# Nanobody design against a Clostridioides mangenotii DUF1492 domain-containing protein

Target sequence: MAYDLEKECIQFTEEILKGYRELRLHLEKLKRIKESLKCEYITQGISYDSEKVSPTNKISKKVEDEVIKTITKIEELETEIEEESSLIREIDIVINNLSPIHREIIEYKYIKKLSWNEIIDKTCYSERSLRNKKNEAVRCIAIALFGLNVFKEEKNNLFNLIENNCR

Starting nanobody, numbered sequentially along the chain rather than by an antibody scheme: QVQLQESGGGLEQPGGSLRLSCATSGVFRRLLLFGWYRQAPGKQRELVATFFALGYTNYADFVEGRFTISRDNAKNTVYLQMNGLRPEDTAVYYCHALATTEGGGDGEEYWGQGTQVTVSS

Predicted structure:
């Protein structure tokens, strides 16, 4: 397979869309785990305050290490949640700005995972028309995820418009 | 002013292993995509493996589960673990990144200079 960054970015975009529902479910799971760890942290904080009045440094250091471990887990989880939330947010912005037919095709093909025959029956468009519209929508999403520099045709068209207006 | 530098190439026997590393000088604001490509003499540069966020990866068919791409965020280093090496894996291997740096904007491509991997026949 020859080097083709545009094709790779399109492929990753399709993979993300195919797994979009699972990604949202995983994000909600991470948020629940974070809330559970916050409750554990509060409980450890109460225990830590009690251990702090203890006369032995070993007990105090052991409880302190457990609190630090829990804080570290929470911070790691917050980073993961932000990464997944950011990706979902960018995809949602693009999908919400697609035309109704492009958004409907993305939903049918990747979210509901319908076959092309099922989509043809629901929309009364030809398979060729649906595939073209799907490709257009996926490209819009991929541009938002990876940037315009990857998509040279679209970048060149924008450059030509700007240059013509300056004349 | 970010630069990529590959290391870990060399001569190996069939069935052997190598671990390629790609160090970055400077700091990416966002790493959008990174990957490994290879080019044998007289052939086009071809995908070996790419990594996208959240563990999304793509491997060329010829990899057949033998190679693993990974990233160490703490060291700002990316890796290609190559196992079960074959003579046809002989090529120059290039590290590639699509990333943004300070100042914002769309992602730009960065390439290393390459590291030679040779597997004896």
């Amino acid at each position: 397979m020859a080097y083709d960054l545009e094709k790779e970015c399109i492929q990753f975009t399709e993979e993300i869309l195919k797994g979009y529902r699972e990604l949202r479910l995983h994000l909600e799971k991470l948020k629940r785990i974070k809330e559970s760890l916050k409750c554990e942290y509060i409980t450890q904080g109460i225990s830590y305050d009690s251990e702090k009045v203890s006369p032995t440094n070993k007990i105090s250091k052991k409880v302190e290490d457990e609190v630090i471990k829990t804080i570290t887990k929470i911070e790691e989880l917050e980073t993961e949640i932000e990464e997944e939330s950011s990706l979902i947010r960018e995809i949602d912005i693009v999908i919400n700005n697609l035309s109704p037919i492009h958004r409907e095709i993305i939903e049918y093909k990747y979210i509901k995972k319908l076959s092309w025959n099922e989509i043809i029956d629901k929309t009364c468009y030809s398979e060729r028309s649906l595939r073209n519209k799907k490709n257009e929508a996926v490209r819009c999403i991929a541009i938002a995820l990876f940037g315009l520099n990857v998509f040279k045709e679209e970048k060149n068209n924008l450059f030509n418009l700007i240059e013509n207006n300056c004349r | 002013q970010v630069q990529l530098q590959e290391s870990g190439g060399g001569l190996e026997q069939p069935g052997g292993s190598l671990r390629l590393s790609c160090a970055t000088s400077g700091v990416f604001r966002r790493l959008l995509l990174f990957g490994w490509y290879r080019q044998a003499p007289g052939k086009q540069r071809e995908l070996v493996a790419t990594f996208f966020a959240l563990g999304y990866t793509n491997y060329a068919d010829f990899v057949e589960g033998r190679f693993t791409i990974s990233r160490d965020n703490a060291k700002n280093t990316v890796y290609l673990q190559m196992n079960g090496l074959r003579p046809e894996d002989t090529a120059v291997y290039y590290c590639h990144a699509l990333a943004t740096t300070e100042g914002g904007g769309d992602g730009e491509e960065y390439w290393g200079q390459g590291t030679q991997v040779t597997v004896s026949s």

All structures and outcomes here come from computation, and none from an experiment.

## 1. Position 109

The first mutant has lysine in place of Glu109, a CDR3 residue that hydrogen-bonds to target Tyr3 and rests against Leu5. It ranks lower than the starting design, which remains the reference. Lys109 only grazes target Leu5, Asn149 and Val150, and the binder's His96 also loses Leu5. Lysine cannot accept a hydrogen bond as glutamate does, which probably loosens this edge of the interface.

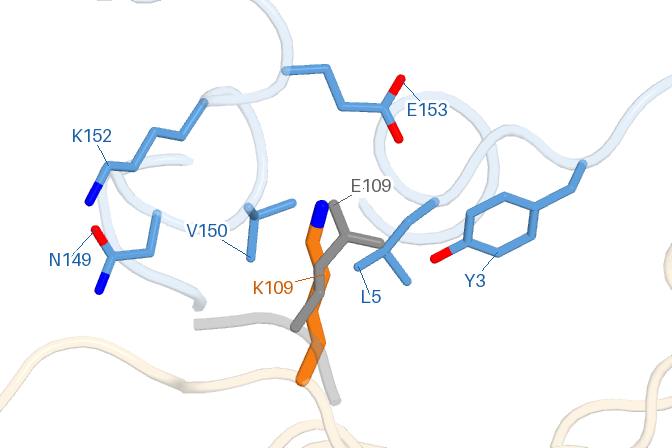
Lysine (orange) in place of Glu109 (gray), with target residues in blue, including Tyr3, Leu5 and Asn149. Each close-up shows one of several predicted models, with close polar atoms joined by dashes; the text goes by what most predictions agree on, which may be fewer bonds.

## 2. Position 30

Tyrosine goes in place of Arg30, which forms a salt bridge from CDR1 to target Glu90. The mutant underperforms in silico and is set aside. Tyr30 makes only a glancing contact with target Ser86, so the likely cost is a charge pair that a neutral ring cannot replace.

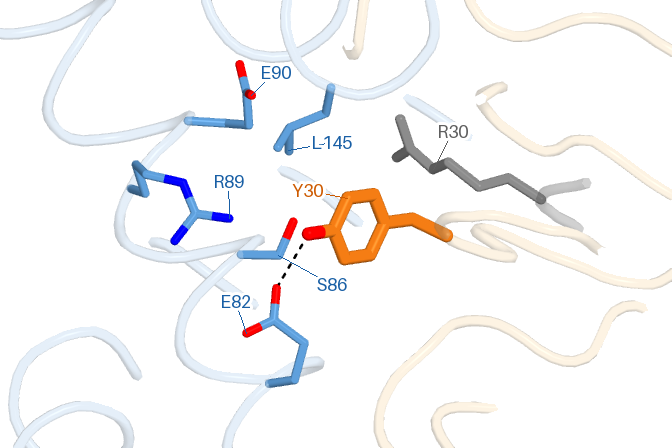
Tyrosine in place of Arg30, near target Ser86 and Glu90.

## 3. Positions 106 and 109

CDR3 takes tyrosine in place of both Asp106 and Glu109. Asp106 touches target Gly147 and hydrogen-bonds to the Leu148 backbone, while Glu109 holds target Tyr3 and Leu5. The pair is predicted to destabilize the complex severely, and the reference stands. No reliable binding mode emerges. Trading two hydrogen-bonding carboxylates for bulky rings may disrupt the loop, but their effects cannot be separated.

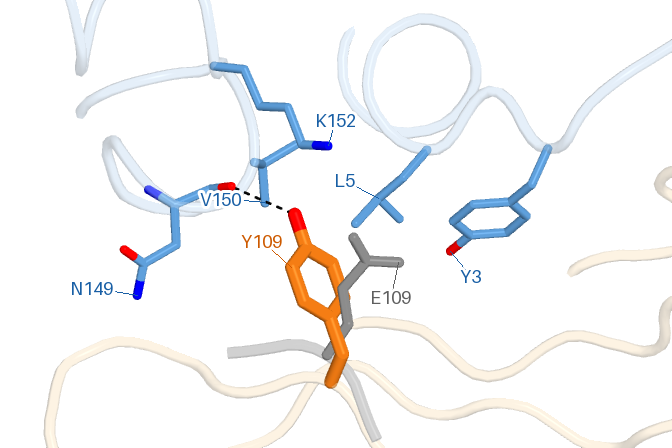
Tyrosine in place of Glu109, near target Tyr3, Leu5 and Asn149.

## 4. Positions 52 and 107

This mutant has arginine in place of Phe52 and leucine in place of Gly107. From CDR2, Phe52 lies against target Phe12, Ile16 and Phe146; in CDR3, the Gly107 backbone hydrogen-bonds to target Asn149. The design ranks far lower and is dropped. Its placement on the target is uncertain. A charge in a hydrophobic patch could be responsible, as could a bulky side chain where glycine gave flexibility.

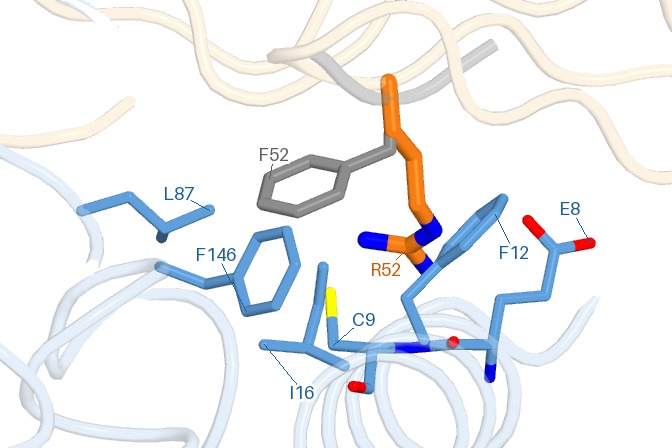
Arginine in place of Phe52, overlaid on the reference pose beside target Phe12, Ile16 and Phe146.

## 5. Positions 52 and 107

Here tyrosine in place of Phe52 accompanies arginine in place of Gly107, altering the same hydrophobic contact and the residue bonded to target Asn149. The combination is predicted to impair binding greatly and is not kept. Again the complex cannot be modelled with confidence. Tyrosine adds only a hydroxyl, so either the patch tolerates little extra polarity or bulk, or Arg107 upsets CDR3, or both.

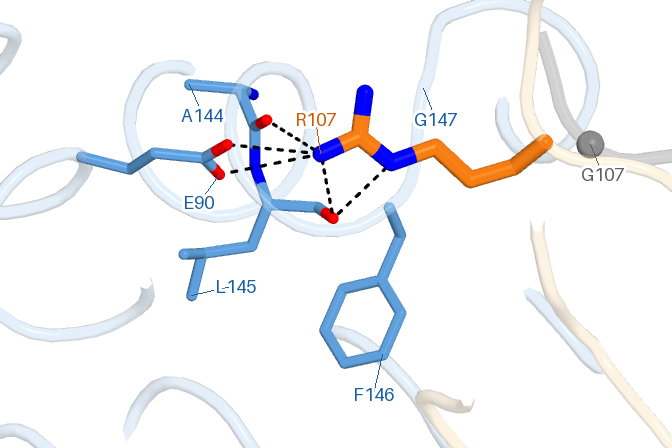
Arginine in place of Gly107, near target Glu90, Leu145 and Phe146.

## 6. Positions 30 and 52

Tryptophan in place of Arg30 is paired with aspartate in place of Phe52. The original residues supply the salt bridge to target Glu90 and the packing against Phe12, Ile16 and Phe146. This mutant underperforms badly in silico, leaving the reference unchanged. It finds no dependable orientation, plausibly because it gives up a charge pair while putting a carboxylate against a nonpolar surface.

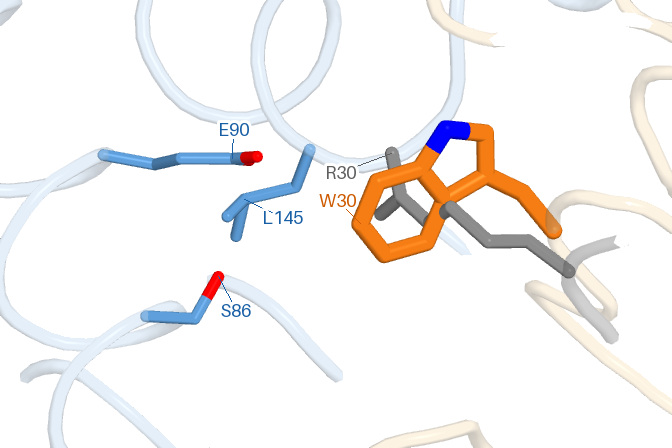
Tryptophan in place of Arg30, overlaid on the reference pose beside target Ser86, Glu90 and Leu145.

## 7. Positions 57 and 98

The mutations are proline in place of Thr57, a CDR2 residue that just brushes target Phe12, and tyrosine in place of Leu98, which sits against target Phe146 and Val150 from CDR3. Together they rank much lower, and neither is retained. The modelled arrangement is too uncertain to yield contacts. Proline may distort the CDR2 backbone, or tyrosine may overfill the space that leucine occupies.

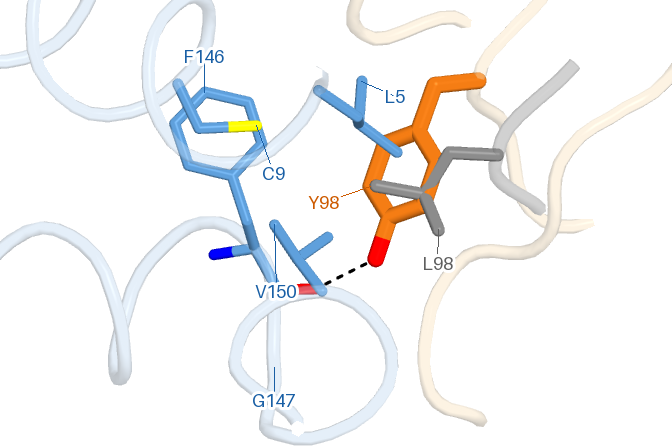
Tyrosine in place of Leu98, near target Leu5, Phe146 and Val150.

## 8. Position 98

Phenylalanine in place of Leu98 is the sole change, at the contact with target Phe146 and Val150. It is predicted to destabilize the complex, so leucine stays. The ring keeps both partners and reaches target Leu5, and the binder's Arg30 gains a hydrogen bond to target Ser86. However, binder residues Tyr56, His96 and Gly107 lose their contacts with Phe12, Leu5 and Asn149, respectively. The larger side chain seems to fit at its neighbors' expense.

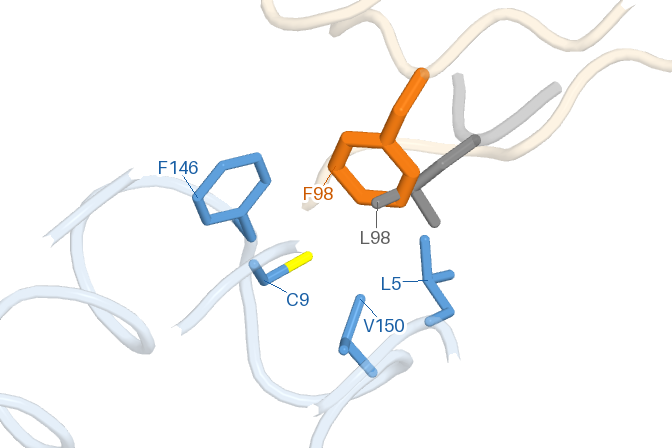
Phenylalanine in place of Leu98, among target Leu5, Cys9, Phe146 and Val150.

## 9. Positions 50 and 56

CDR2 receives leucine in place of Thr50 and tryptophan in place of Tyr56. Both original residues touch target Phe12, and Tyr56 also covers Glu15 and Ile16. The mutant ranks about level with the reference and is not adopted. Trp56 retains only Phe12, the binder's Leu50 and Phe52 meet target Glu8, and its Glu109 loses Leu5. Added bulk appears to redistribute contacts with no net benefit.

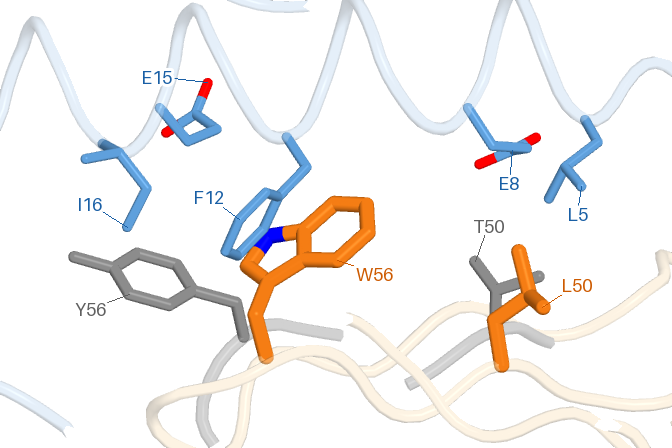
Tryptophan in place of Tyr56 and leucine in place of Thr50, near target Glu8, Phe12, Glu15 and Ile16.

## 10. Position 34

This mutant carries methionine in place of Phe34, a CDR1 residue with no persistent target contact. It outperforms the starting design in silico and becomes the reference. Met34 also stays off the target, but the binder's Phe52 now reaches target Glu8 and Cys9. The effect is presumably indirect: a more flexible side chain within the nanobody may let the neighboring loops settle differently.

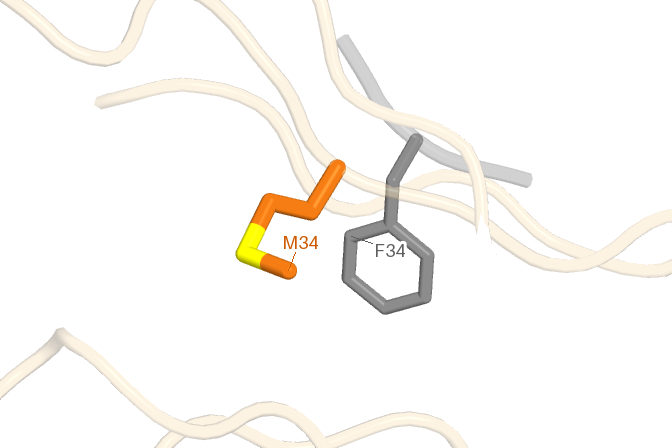
Methionine in place of Phe34, with no target residue close enough to be drawn.

## 11. Positions 54 and 109

On the Met34 background, isoleucine in place of Leu54 joins tyrosine in place of Glu109. Leu54 nestles from CDR2 against target Leu23, Glu84 and Leu87, and Glu109 still contacts target Tyr3 and Leu5. A large drop in rank follows, and the reference holds. No credible pose is obtained. Tyr109 has now appeared in two such mutants, which casts suspicion on it, though both carry a second mutation.

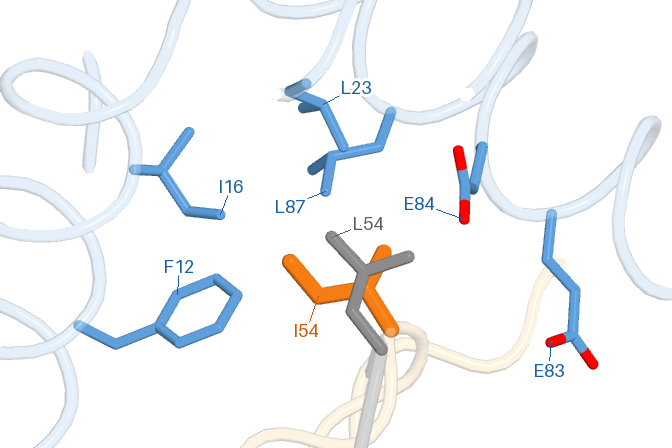
Isoleucine in place of Leu54, near target Leu23, Glu84 and Leu87.

## 12. Positions 54 and 107

Isoleucine in place of Leu54 now comes with asparagine in place of Gly107, changing the residues that meet target Leu23, Glu84 and Leu87 and bond to Asn149. Predicted binding is essentially unchanged, so the reference is kept. Ile54 shifts toward target Phe12 and Ile16 while retaining Leu87. Asn107 preserves the Asn149 bond, touches target Phe146 and hydrogen-bonds to its backbone. Elsewhere, the binder's Thr50 takes over from Asn58 in bonding to target Glu8, and some packing on Leu5 and Cys9 disappears. Gains and losses seem to cancel, and the tolerance of Ile54 here points further toward Tyr109 as the trouble in mutant 11.

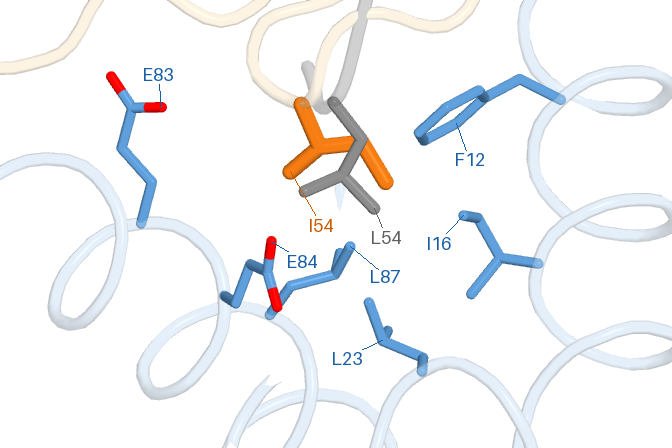
Isoleucine in place of Leu54, near target Phe12, Ile16 and Leu87.

## 13. Positions 32 and 58

Lysine goes in place of Leu32, which leans on target Phe146 from CDR1, and serine in place of Asn58, which hydrogen-bonds to target Glu8 from CDR2. The pair is predicted to improve binding and is carried forward as the reference. Lys32 keeps Phe146, touches target Leu145 and hydrogen-bonds to its backbone. Ser58 keeps Glu8 and adds hydrogen bonds to target Tyr3, which the binder's Leu47 and Tyr59 also engage, although packing on Glu8 and Gly147 thins. Lysine can pack with its stem while bonding with its tip, and the shorter serine may allow a closer approach; either could account for the gain.

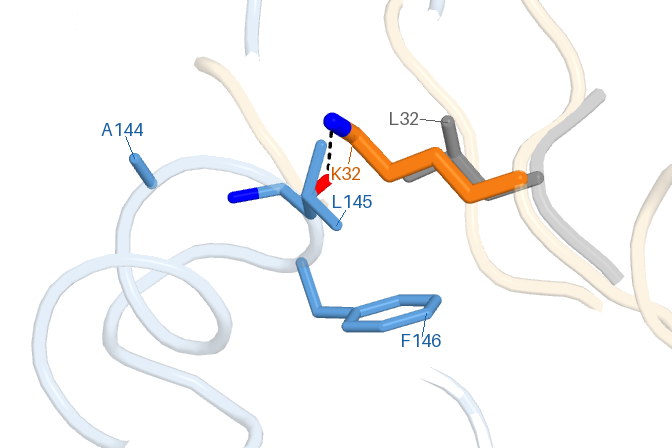
Lysine in place of Leu32, beside target Ala144, Leu145 and Phe146.

## 14. Position 53

The single mutation is phenylalanine in place of Ala53, a CDR2 residue that scarcely reaches target Phe12. It ranks lower, and the reference keeps alanine. Phe53 lies against target Phe12 and Leu87, and the binder gains other contacts, including a salt bridge from Lys32 to target Glu90. These additions do not explain the decline, though the large ring might strain the loop.

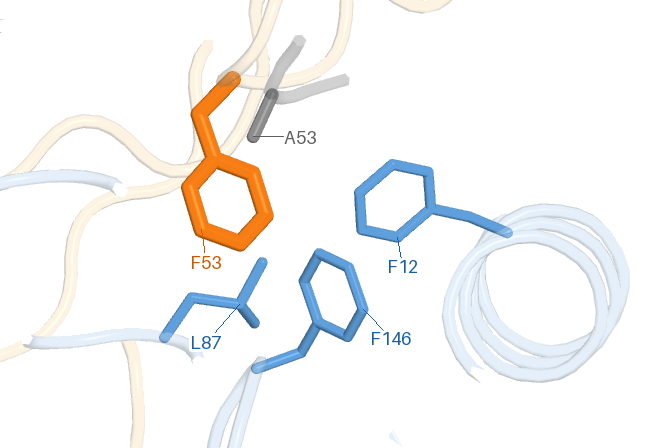
Phenylalanine in place of Ala53, near target Phe12, Leu87 and Phe146.

## 15. Positions 53 and 109

Proline in place of Ala53 is combined with histidine in place of Glu109. Ala53 skims target Phe12, and in the current reference Glu109 is only loosely associated with target Asn149 and Lys152. This mutant is predicted to stabilize the complex and takes over as the reference. Pro53 fits against target Phe12, Glu83 and Leu87, and His109 hydrogen-bonds to the target's Asn149 backbone, while the binder's Lys32 loses its packing on Leu145. A compact ring may fill the space and stiffen CDR2, and histidine may put an underused position to work, but their contributions are not isolated.

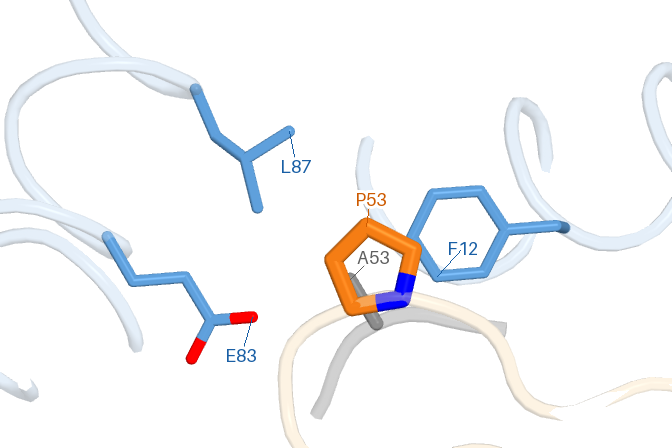
Proline in place of Ala53, beside target Phe12, Glu83 and Leu87.

## 16. Positions 52 and 53

This mutant has leucine in place of Phe52, which contacts target Glu8, Cys9, Phe12 and Phe146, and glycine in place of Pro53, which contacts target Phe12, Glu83 and Leu87. It underperforms the reference in silico and is not kept. Leu52 loses Glu8, and Gly53 barely reaches Phe12 and Glu83. Smaller side chains probably leave the site underfilled, and glycine may also loosen the loop.

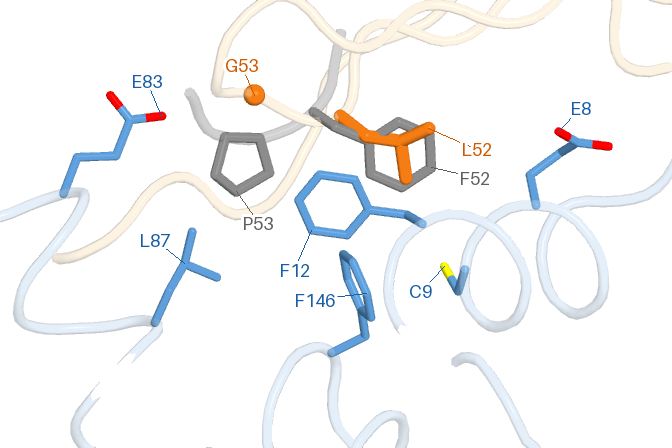
Leucine in place of Phe52 and glycine in place of Pro53, near target Glu8, Cys9, Phe12, Glu83, Leu87 and Phe146.

## The final design and what the target favors

Mutant 15 is the best design overall, combining Lys32, Met34, Pro53, Ser58 and His109. It ranks far higher than the starting nanobody, and its interface is predicted with confidence.

Final sequence: QVQLQESGGGLEQPGGSLRLSCATSGVFRRLKLMGWYRQAPGKQRELVATFFPLGYTSYADFVEGRFTISRDNAKNTVYLQMNGLRPEDTAVYYCHALATTEGGGDGEHYWGQGTQVTVSS

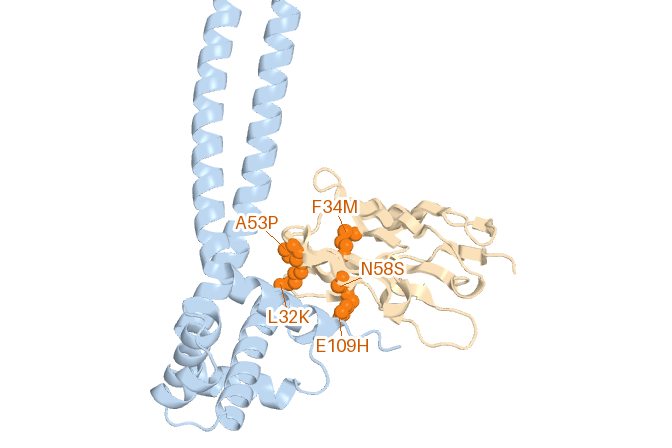
The final complex, with the target in pale blue, the binder in pale orange and side chains that differ from the start as orange spheres.

The predictions favor a closely fitted hydrophobic center around target Phe12, Leu87 and Phe146. On the binder, that means phenylalanine at 52, a compact proline at 53, an aliphatic residue at 54 and leucine at 98 against target Phe146 and Val150, supported by Leu33 and Tyr56. Methionine at 34 appears to help from behind the interface.

Around that center, the favored binder residues are polar: Arg30 for target Glu90 and Ser86, Lys32 for the Leu145 backbone, Ser58 for Glu8, and Gly107 and His109 for Asn149. Lys32 and Ser58 are supported only as a pair, as are Pro53 and His109.

The predictions argue most directly against tyrosine at 30, phenylalanine at 53 or 98, and lysine at 109. Replacing Phe52, or placing tyrosine at 109 or leucine or arginine at 107, also looks risky, although that evidence comes from double mutants. Extra contacts from a larger side chain are not enough to improve predicted binding to this target.